# Substitutions in a nanobody against UPF0102 protein G01um10145_99

The target was the bacterial UPF0102 protein G01um10145_99: MSTVTAGRLGEQTALKLLTKAGYKIIDRNFRSKFGEIDLVAIDGDTLVFVEVKTRWNRKFGLPEEAVNYWKIRSITKTGEYYKLLHPNTPDLLRIDVVAVEVANNRIQEARLIQNVT

The starting binder was a nanobody (VHH) of 121 residues: EVQLLESGGGLVQPGGSLRLSCAASGFTISDYATSWVRQAPGKGPEWVSGIGPFLGVTYYADSVKGRFTISRDNSKNTLYLQMNSLRAEDTAVYYCAKGGNFIGAGSIDYRGQGTLVTVSS

Folding the sequences together gives this model.
Amino acid sequence: MSTVTAGRLGEQTALKLLTKAGYKIIDRNFRSKFGEIDLVAIDGDTLVFVEVKTRWNRKFGLPEEAVNYWKIRSITKTGEYYKLLHPNTPDLLRIDVVAVEVANNRIQEARLIQNVT
Amino acid sequence: EVQLLESGGGLVQPGGSLRLSCAASGFTISDYATSWVRQAPGKGPEWVSGIGPFLGVTYYADSVKGRFTISRDNSKNTLYLQMNSLRAEDTAVYYCAKGGNFIGAGSIDYRGQGTLVTVSS
Repeated sequence: MSTVTAGRLGEQTALKLLTKAGYKIIDRNFRSKFGEIDLVAIDGDTLVFVEVKTRWNRKFGLPEEAVNYWKIRSITKTGEYYKLLHPNTPDLLRIDVVAVEVANNRIQEARLIQNVT
Repeated sequence: EVQLLESGGGLVQPGGSLRLSCAASGFTISDYATSWVRQAPGKGPEWVSGIGPFLGVTYYADSVKGRFTISRDNSKNTLYLQMNSLRAEDTAVYYCAKGGNFIGAGSIDYRGQGTLVTVSS
């Protein structure tokens, strides 16, 4: 499985996980001069910016590194910009992470980590 | 060390105006969500208004929309709340609060000592 194909599998898995958790997905792959947001969703009264982290196995990274400082800052700036462009979305904002572990062309684990700030 | 110092409270008649200030130290005010929270006597805390980091998108509780204006001065590291058309129900201790990255679901990392606003004839 190629890195591109595994990344697509990770996003598909994240969409299923978030939908099962009751999130409404409202945007995908939002890009701006400040950065990118993988998924934008609504969870009740909260606008959620979701980072999808796909790991190939534990040798290439640990699950706890799914959220680094610089990425959180980038998502924060991009999310503020998203809210400016879409004022009718909920006013409570949050960053969540979906961590997906892939091995042998199969999903081994997927976790939703809410409010990583 | 994070510190927040509120000022500008006082006694005012209904229909009057006040401007609250919050001097912040120990962090850069534009890097974080900051907000005003109030607590009226015998009631729980009520979020009033917030301003986001970076672009400074502003948010207001329905009870104050159109009457209150939140702002900040990054050069003075200070948050403001301009309160107009004050009503008796606005009587409360007003707290300045530092949150995390966003105006989140009530997330408050730090708050000040508060400044009392009394709206009474």

The site combined a helical surface with neighbouring strands and loops. In the binder's CDR2 loop (numbering is sequential along each chain), P53, F54, L55 and V57 lay along the target's helical residues T76, K77, E80, Y81 and L84, while Y59 met target K83 and D91. In CDR3, F102 sat between helix and strands, and N101 touched target T117. In CDR1, D31 formed a salt bridge with target R73.

All structures and binding effects here were computed and would need experimental confirmation.

## F to D at position 54

When introduced into the starting binder, F to D at position 54 was predicted to impair binding. The phenylalanine had rested against target K77, and the candidate could not be placed reliably. Although aspartate can pair with lysine, a ring against the lysine's hydrocarbon stem was probably worth more. The starting binder remained the working design.

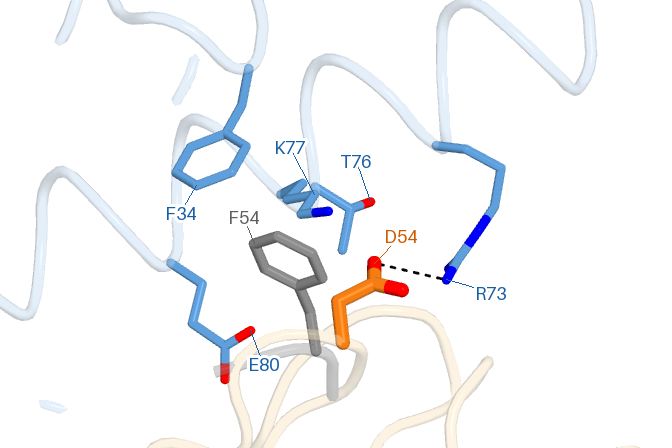
F to D at position 54, with the old side chain gray, the new one orange, and target F34, R73, T76, K77 and E80 blue. The close-ups each come from a single predicted structure, whose polar contacts are dashed; only those that persist from model to model count as bonds in the text.

## P to V at position 53

The binder with P to V at position 53 was expected to bind about as avidly as the working design. Proline's packing against target T76 and E80 gave way to a backbone hydrogen bond with E80. Binder F54 also engaged E80 and binder W47 reached target L92, but the contacts of binder D31 and N101 disappeared. Gains and losses apparently cancelled, and proline stayed.

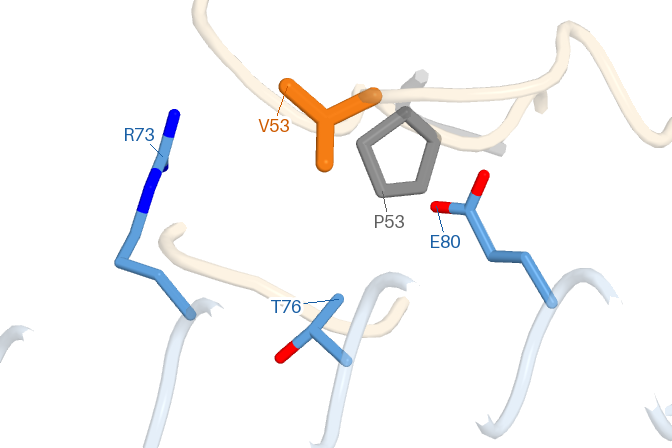
P to V at position 53, beside target R73, T76 and E80.

## I to V at position 103

Predicted binding after I to V at position 103 was essentially unchanged. Both side chains only grazed target D91, L92 and L93, so trimming this CDR3 residue presumably cost little. Isoleucine was retained.

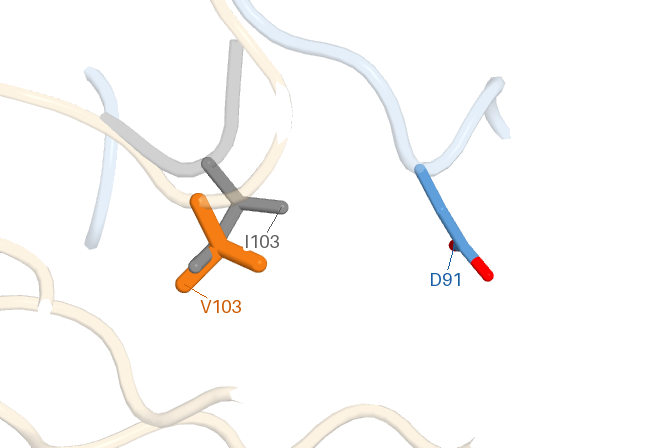
I to V at position 103, near target D91.

## D to F at position 31 and N to G at position 101

Introduced together, D to F at position 31 and N to G at position 101 impaired predicted binding. They removed the charge paired with target R73 and the side chain touching target T117. No dependable model of the complex emerged, and either substitution could have been responsible.

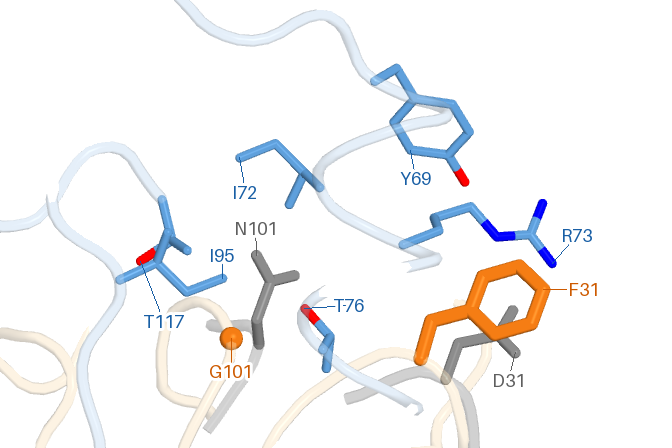
D to F at position 31 and N to G at position 101, with target residues including R73 and T117.

## F to R at position 102

The binder with F to R at position 102 was expected to bind far less avidly than the working design. The ring had nestled among target F49, T76, G79, L93, R94 and I95. The candidate had no convincing bound arrangement, plausibly because this largely nonpolar pocket could not compensate for burying a charge.

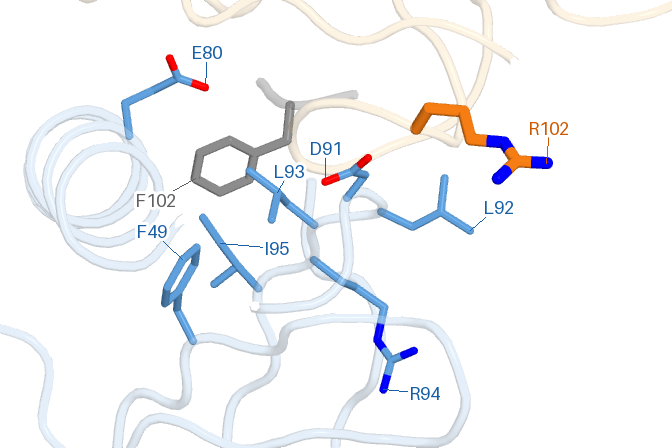
F to R at position 102, laid onto the earlier design's pose near target F49, L93, R94 and I95.

## P to A at position 53 and G to R at position 56

Computed binding after P to A at position 53 and G to R at position 56 was reduced. Proline had lain against target T76 and E80, while glycine only brushed E80. Lost packing or added bulk might have disturbed CDR2, but the candidate's placement was too uncertain to tell.

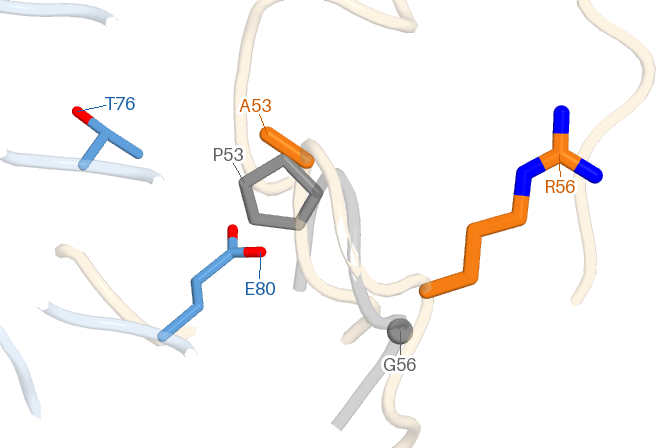
P to A at position 53 and G to R at position 56, beside target T76 and E80.

## L to A at position 55 and F to I at position 102

In combination, L to A at position 55 and F to I at position 102 severely impaired predicted binding. Leucine had covered target E80 and Y81, and phenylalanine had filled the pocket by target F49. Both replacements were nonpolar but smaller, suggesting lost packing, although no reliable structure showed which mattered.

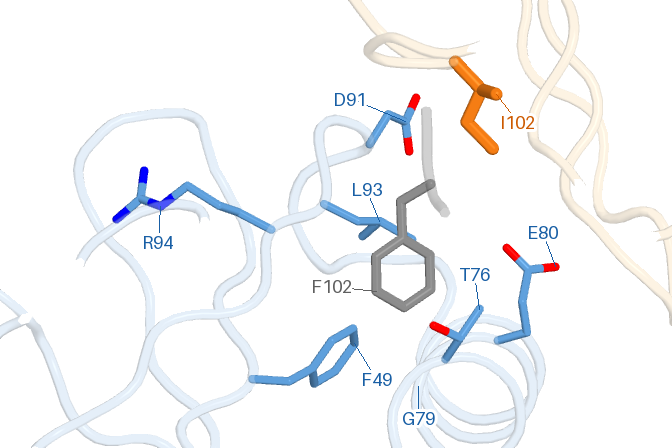
F to I at position 102, laid onto the earlier design's pose near target F49, T76 and L93.

## F to I at position 54

With F to I at position 54, the binder was expected to bind much less avidly than the working design. The ring against target K77 was gone, and the candidate found no clear fit. Hydrophobicity alone seemed insufficient here, perhaps because branched isoleucine could not reproduce a flat aromatic face.

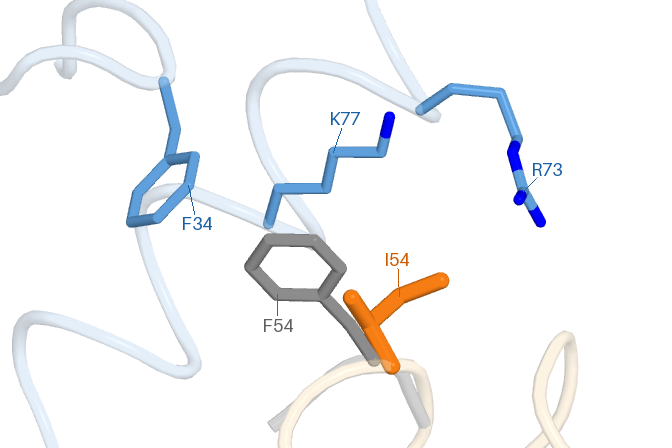
F to I at position 54, laid onto the earlier design's pose beside target F34, R73 and K77.

## P to H at position 53, G to T at position 56 and A to W at position 105

Predicted binding after P to H at position 53, G to T at position 56 and A to W at position 105 was sharply reduced. The first two positions lay by target E80, and the alanine had skimmed target L92. Every replacement added bulk, but without a trustworthy complex the cause remained unresolved.

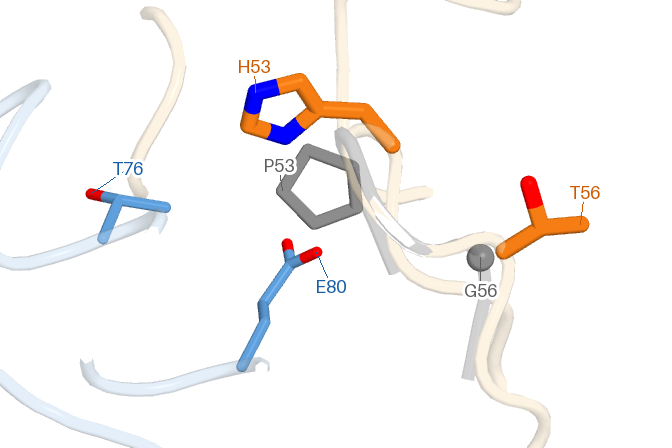
P to H at position 53 and G to T at position 56, near target T76 and E80.

## L to Y at position 55, V to I at position 57 and A to Y at position 105

Together, L to Y at position 55, V to I at position 57 and A to Y at position 105 improved predicted binding. Binder Y55 kept leucine's contacts with target E80 and Y81 and added L84. Binder I57 lay against target K83 and L84, where valine had met E80 and L84. Binder Y105 settled onto target L92, which alanine had scarcely reached.

The larger side chains probably covered more nonpolar surface, though none could be credited individually. This candidate became the working design.

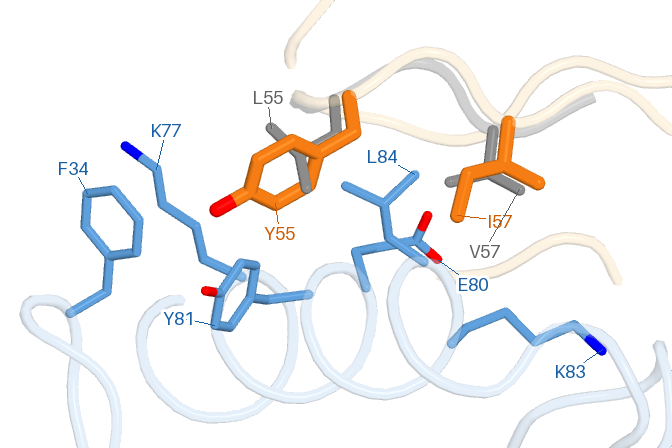
L to Y at position 55 and V to I at position 57, with target residues including E80, Y81, K83 and L84.

## D to E at position 31 and F to L at position 54

The binder with D to E at position 31 and F to L at position 54 was expected to bind far less avidly than the new working design. Aspartate had paired with target R73, and the ring had covered target T76 and K77. The candidate could not be positioned confidently. Losing the ring fitted the earlier results, but the longer acid might also have contributed.

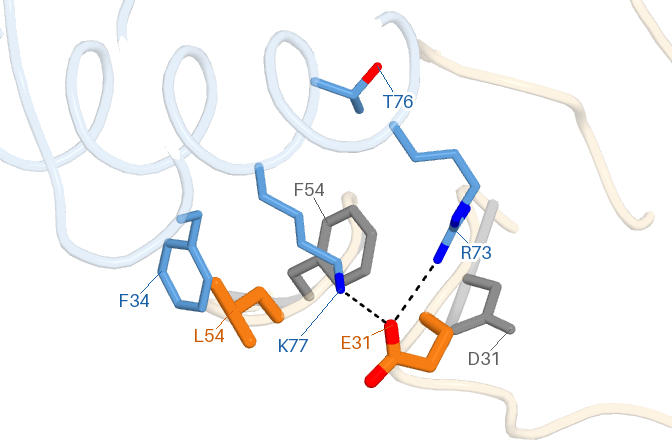
D to E at position 31 and F to L at position 54, beside target F34, R73, T76 and K77.

## D to Q at position 31

Computed binding after D to Q at position 31 was greatly reduced. Neutral glutamine could not preserve the salt bridge to target R73. With no dependable structure, however, the lost charge could not be distinguished from other effects of a longer side chain in CDR1.

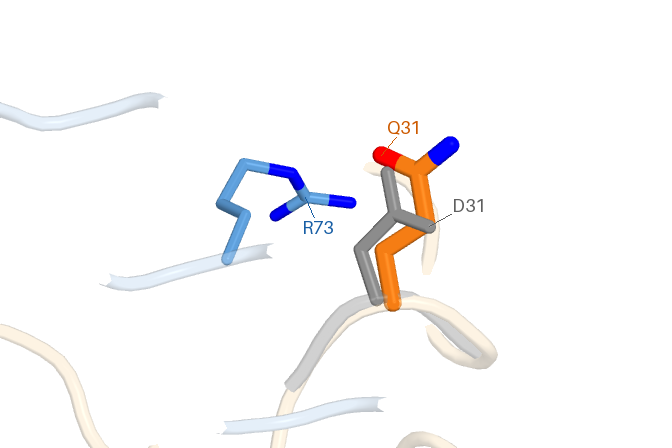
D to Q at position 31, laid onto the earlier design's pose near target R73.

## F to E at position 102

When introduced into the working design, F to E at position 102 severely impaired predicted binding. The ring had contacted target F49, T76, E80, L93, R94 and I95, and no credible complex formed without it. Both charges had now fared badly here, supporting a need for nonpolar packing.

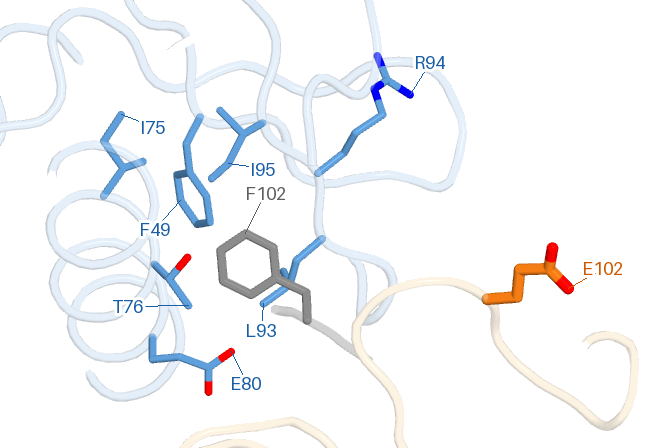
F to E at position 102, laid onto the earlier design's pose among target F49, T76, E80, L93 and I95.

## P to I at position 53

The binder with P to I at position 53 was expected to bind more avidly than the working design. Proline had leaned on target E80, whereas isoleucine made a backbone hydrogen bond to it and packed against target R73. Binder F54 gained packing and a backbone hydrogen bond with E80, and framework W47 reached target L92. Meanwhile, binder D31 lost its salt bridge, and binder N101 and F102 lost contact with target T117 and E80, respectively.

Valine had caused a similar rearrangement in the starting binder without benefit, so isoleucine's reach to R73 may have made the difference. The substitution was carried forward.

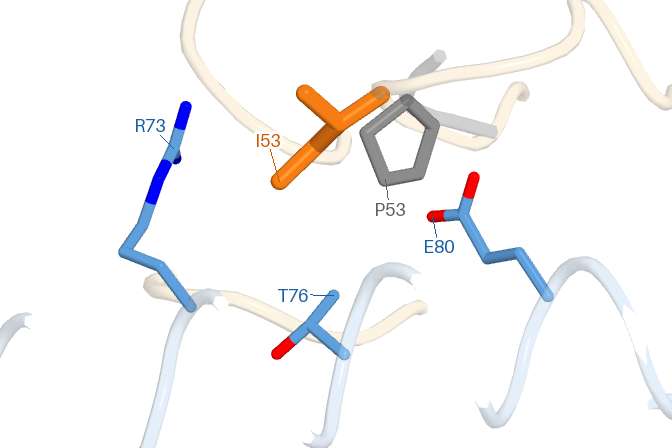
P to I at position 53, beside target R73, T76 and E80.

## I to L at position 53, F to L at position 54 and Y to F at position 55

Predicted binding after I to L at position 53, F to L at position 54 and Y to F at position 55 fell steeply. These residues had followed the target helix from R73 to L84, and their replacements yielded no reliable fit. The missing ring at position 54 was a likely contributor, though it was not tested separately.

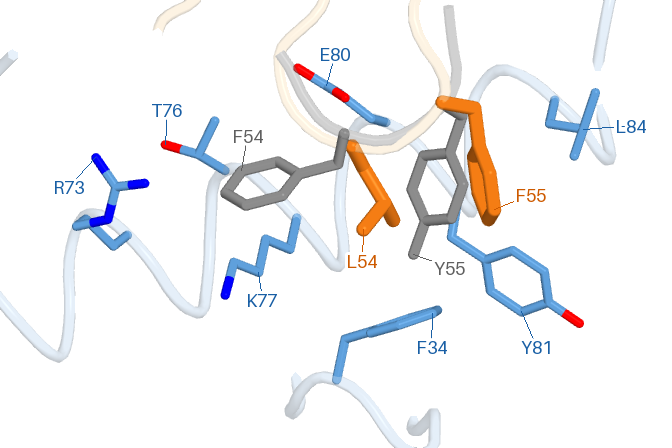
F to L at position 54 and Y to F at position 55, with target residues including T76, K77, E80 and Y81.

## I to Y at position 53, F to Q at position 102 and G to H at position 106

Combined, I to Y at position 53, F to Q at position 102 and G to H at position 106 greatly impaired computed binding. Isoleucine had touched target R73, phenylalanine had occupied the pocket, and glycine had made a backbone hydrogen bond to target N115. Polar glutamine probably suited the pocket poorly, but the complex was too uncertain to apportion the loss.

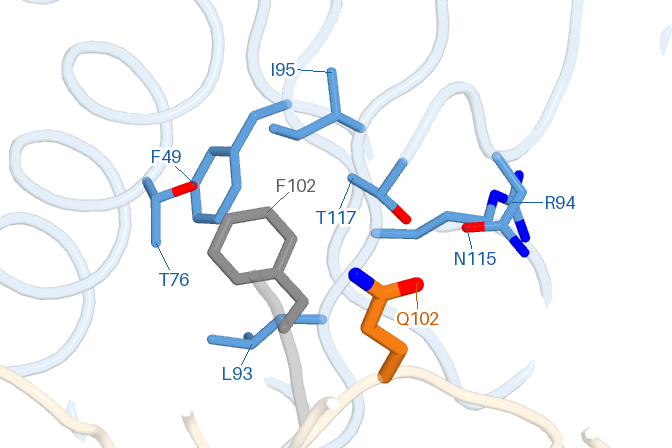
F to Q at position 102, laid onto the earlier design's pose near target F49, T76, L93 and I95.

## I to E at position 53 and Y to F at position 55

The binder with I to E at position 53 and Y to F at position 55 was expected to bind more avidly than the working design. Glutamate kept the backbone hydrogen bond to target E80 and replaced packing against target R73 with a salt bridge. Binder F55 retained target K77, E80 and Y81 while exchanging L84 for F34. Charge pairing, aromatic packing or both could have explained the gain, and both substitutions were kept.

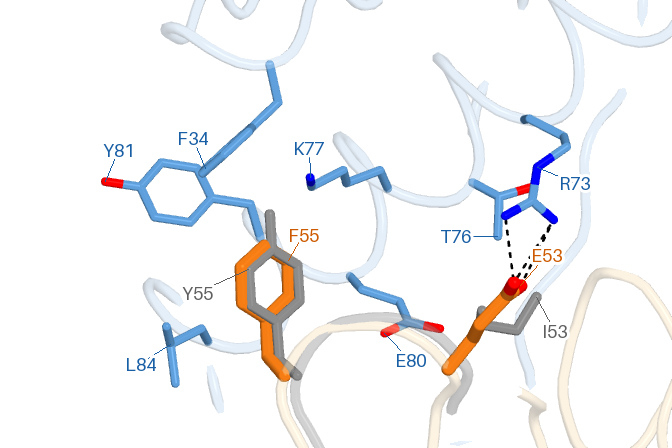
I to E at position 53 and Y to F at position 55, with target residues including F34, R73, E80 and Y81.

## F to L at position 55, F to M at position 102 and I to P at position 103

Modelled binding after F to L at position 55, F to M at position 102 and I to P at position 103 was much reduced. Rings were removed from both the helical surface and the pocket, and the candidate's placement was unclear. Isoleucine had only brushed target D91, L92 and L93, but proline might also have distorted CDR3.

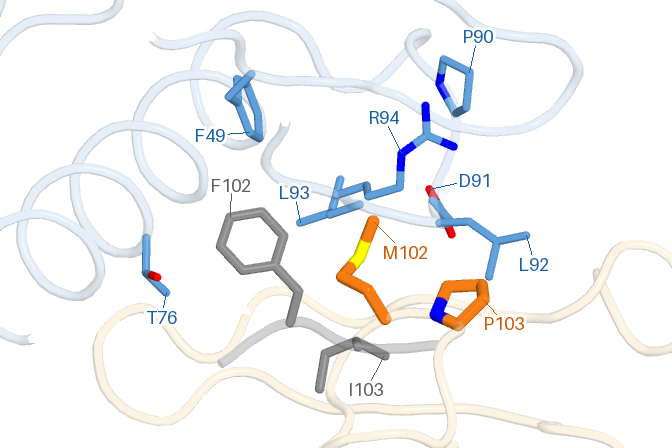
F to M at position 102 and I to P at position 103, laid onto the earlier design's pose near target F49, D91, L92 and L93.

## Y to N at position 105 and G to R at position 106

Introduced together, Y to N at position 105 and G to R at position 106 had no appreciable effect on predicted binding. Tyrosine had by now come to rest on target R94, whereas asparagine merely grazed target T117. Neither residue at position 106 held a steady contact. This stretch of CDR3 seemed fairly tolerant, and the working design was left unchanged.

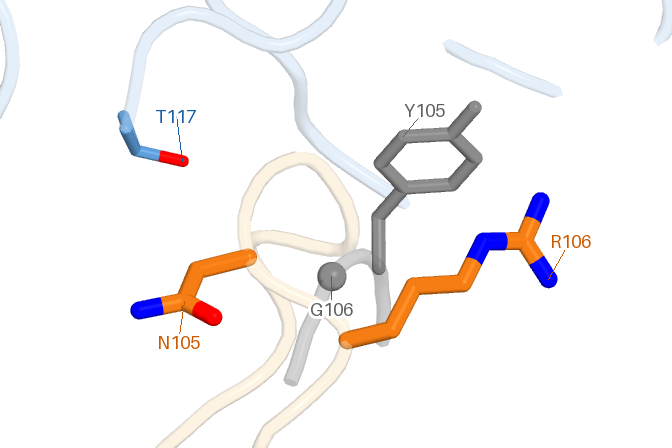
Y to N at position 105 and G to R at position 106, with the old binder laid onto the new pose near target T117.

## The resulting design

The best design overall had this sequence: EVQLLESGGGLVQPGGSLRLSCAASGFTISDYATSWVRQAPGKGPEWVSGIGEFFGITYYADSVKGRFTISRDNSKNTLYLQMNSLRAEDTAVYYCAKGGNFIGYGSIDYRGQGTLVTVSS

It carried P to E at position 53, L to F at position 55, V to I at position 57 and A to Y at position 105. Its predicted binding was far better than that of the starting binder, and its interface was modelled with moderate confidence.

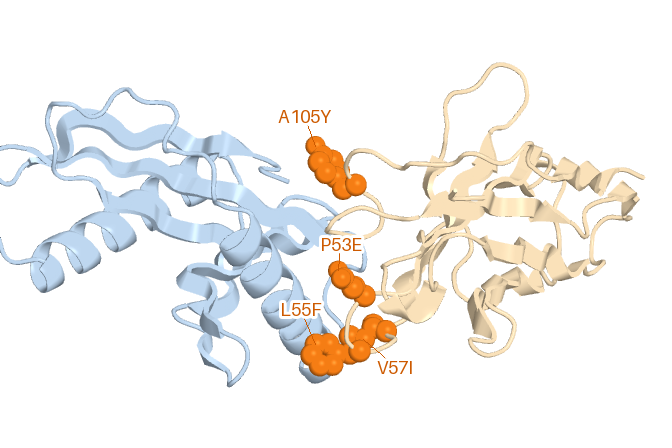
The final complex, with the target pale blue, the binder pale orange, and side chains that differ from the start as orange spheres.

## What this target wants from a binder

The predictions favored two aromatic anchors: binder F102 in the pocket formed by target F49, T76, L93, R94 and I95, and binder F54 against target T76, K77 and E80. At position 53 they favored a residue that reached target R73 while its backbone bonded to E80, either isoleucine or, alongside binder F55, glutamate.

A ring at position 55 and isoleucine at position 57 covered more of the helix in the favored designs, although neither was tested alone. Binder W47, Y59, Y60 and Y105 extended the interface across target D91 to R94, with Y105 appearing replaceable.

The predictions disfavored charge at position 102, and every candidate lacking either anchor ring fared worse, even with a hydrophobic replacement. They also favored keeping binder D31, although its salt bridge was absent from the final model and so could not fully explain that preference.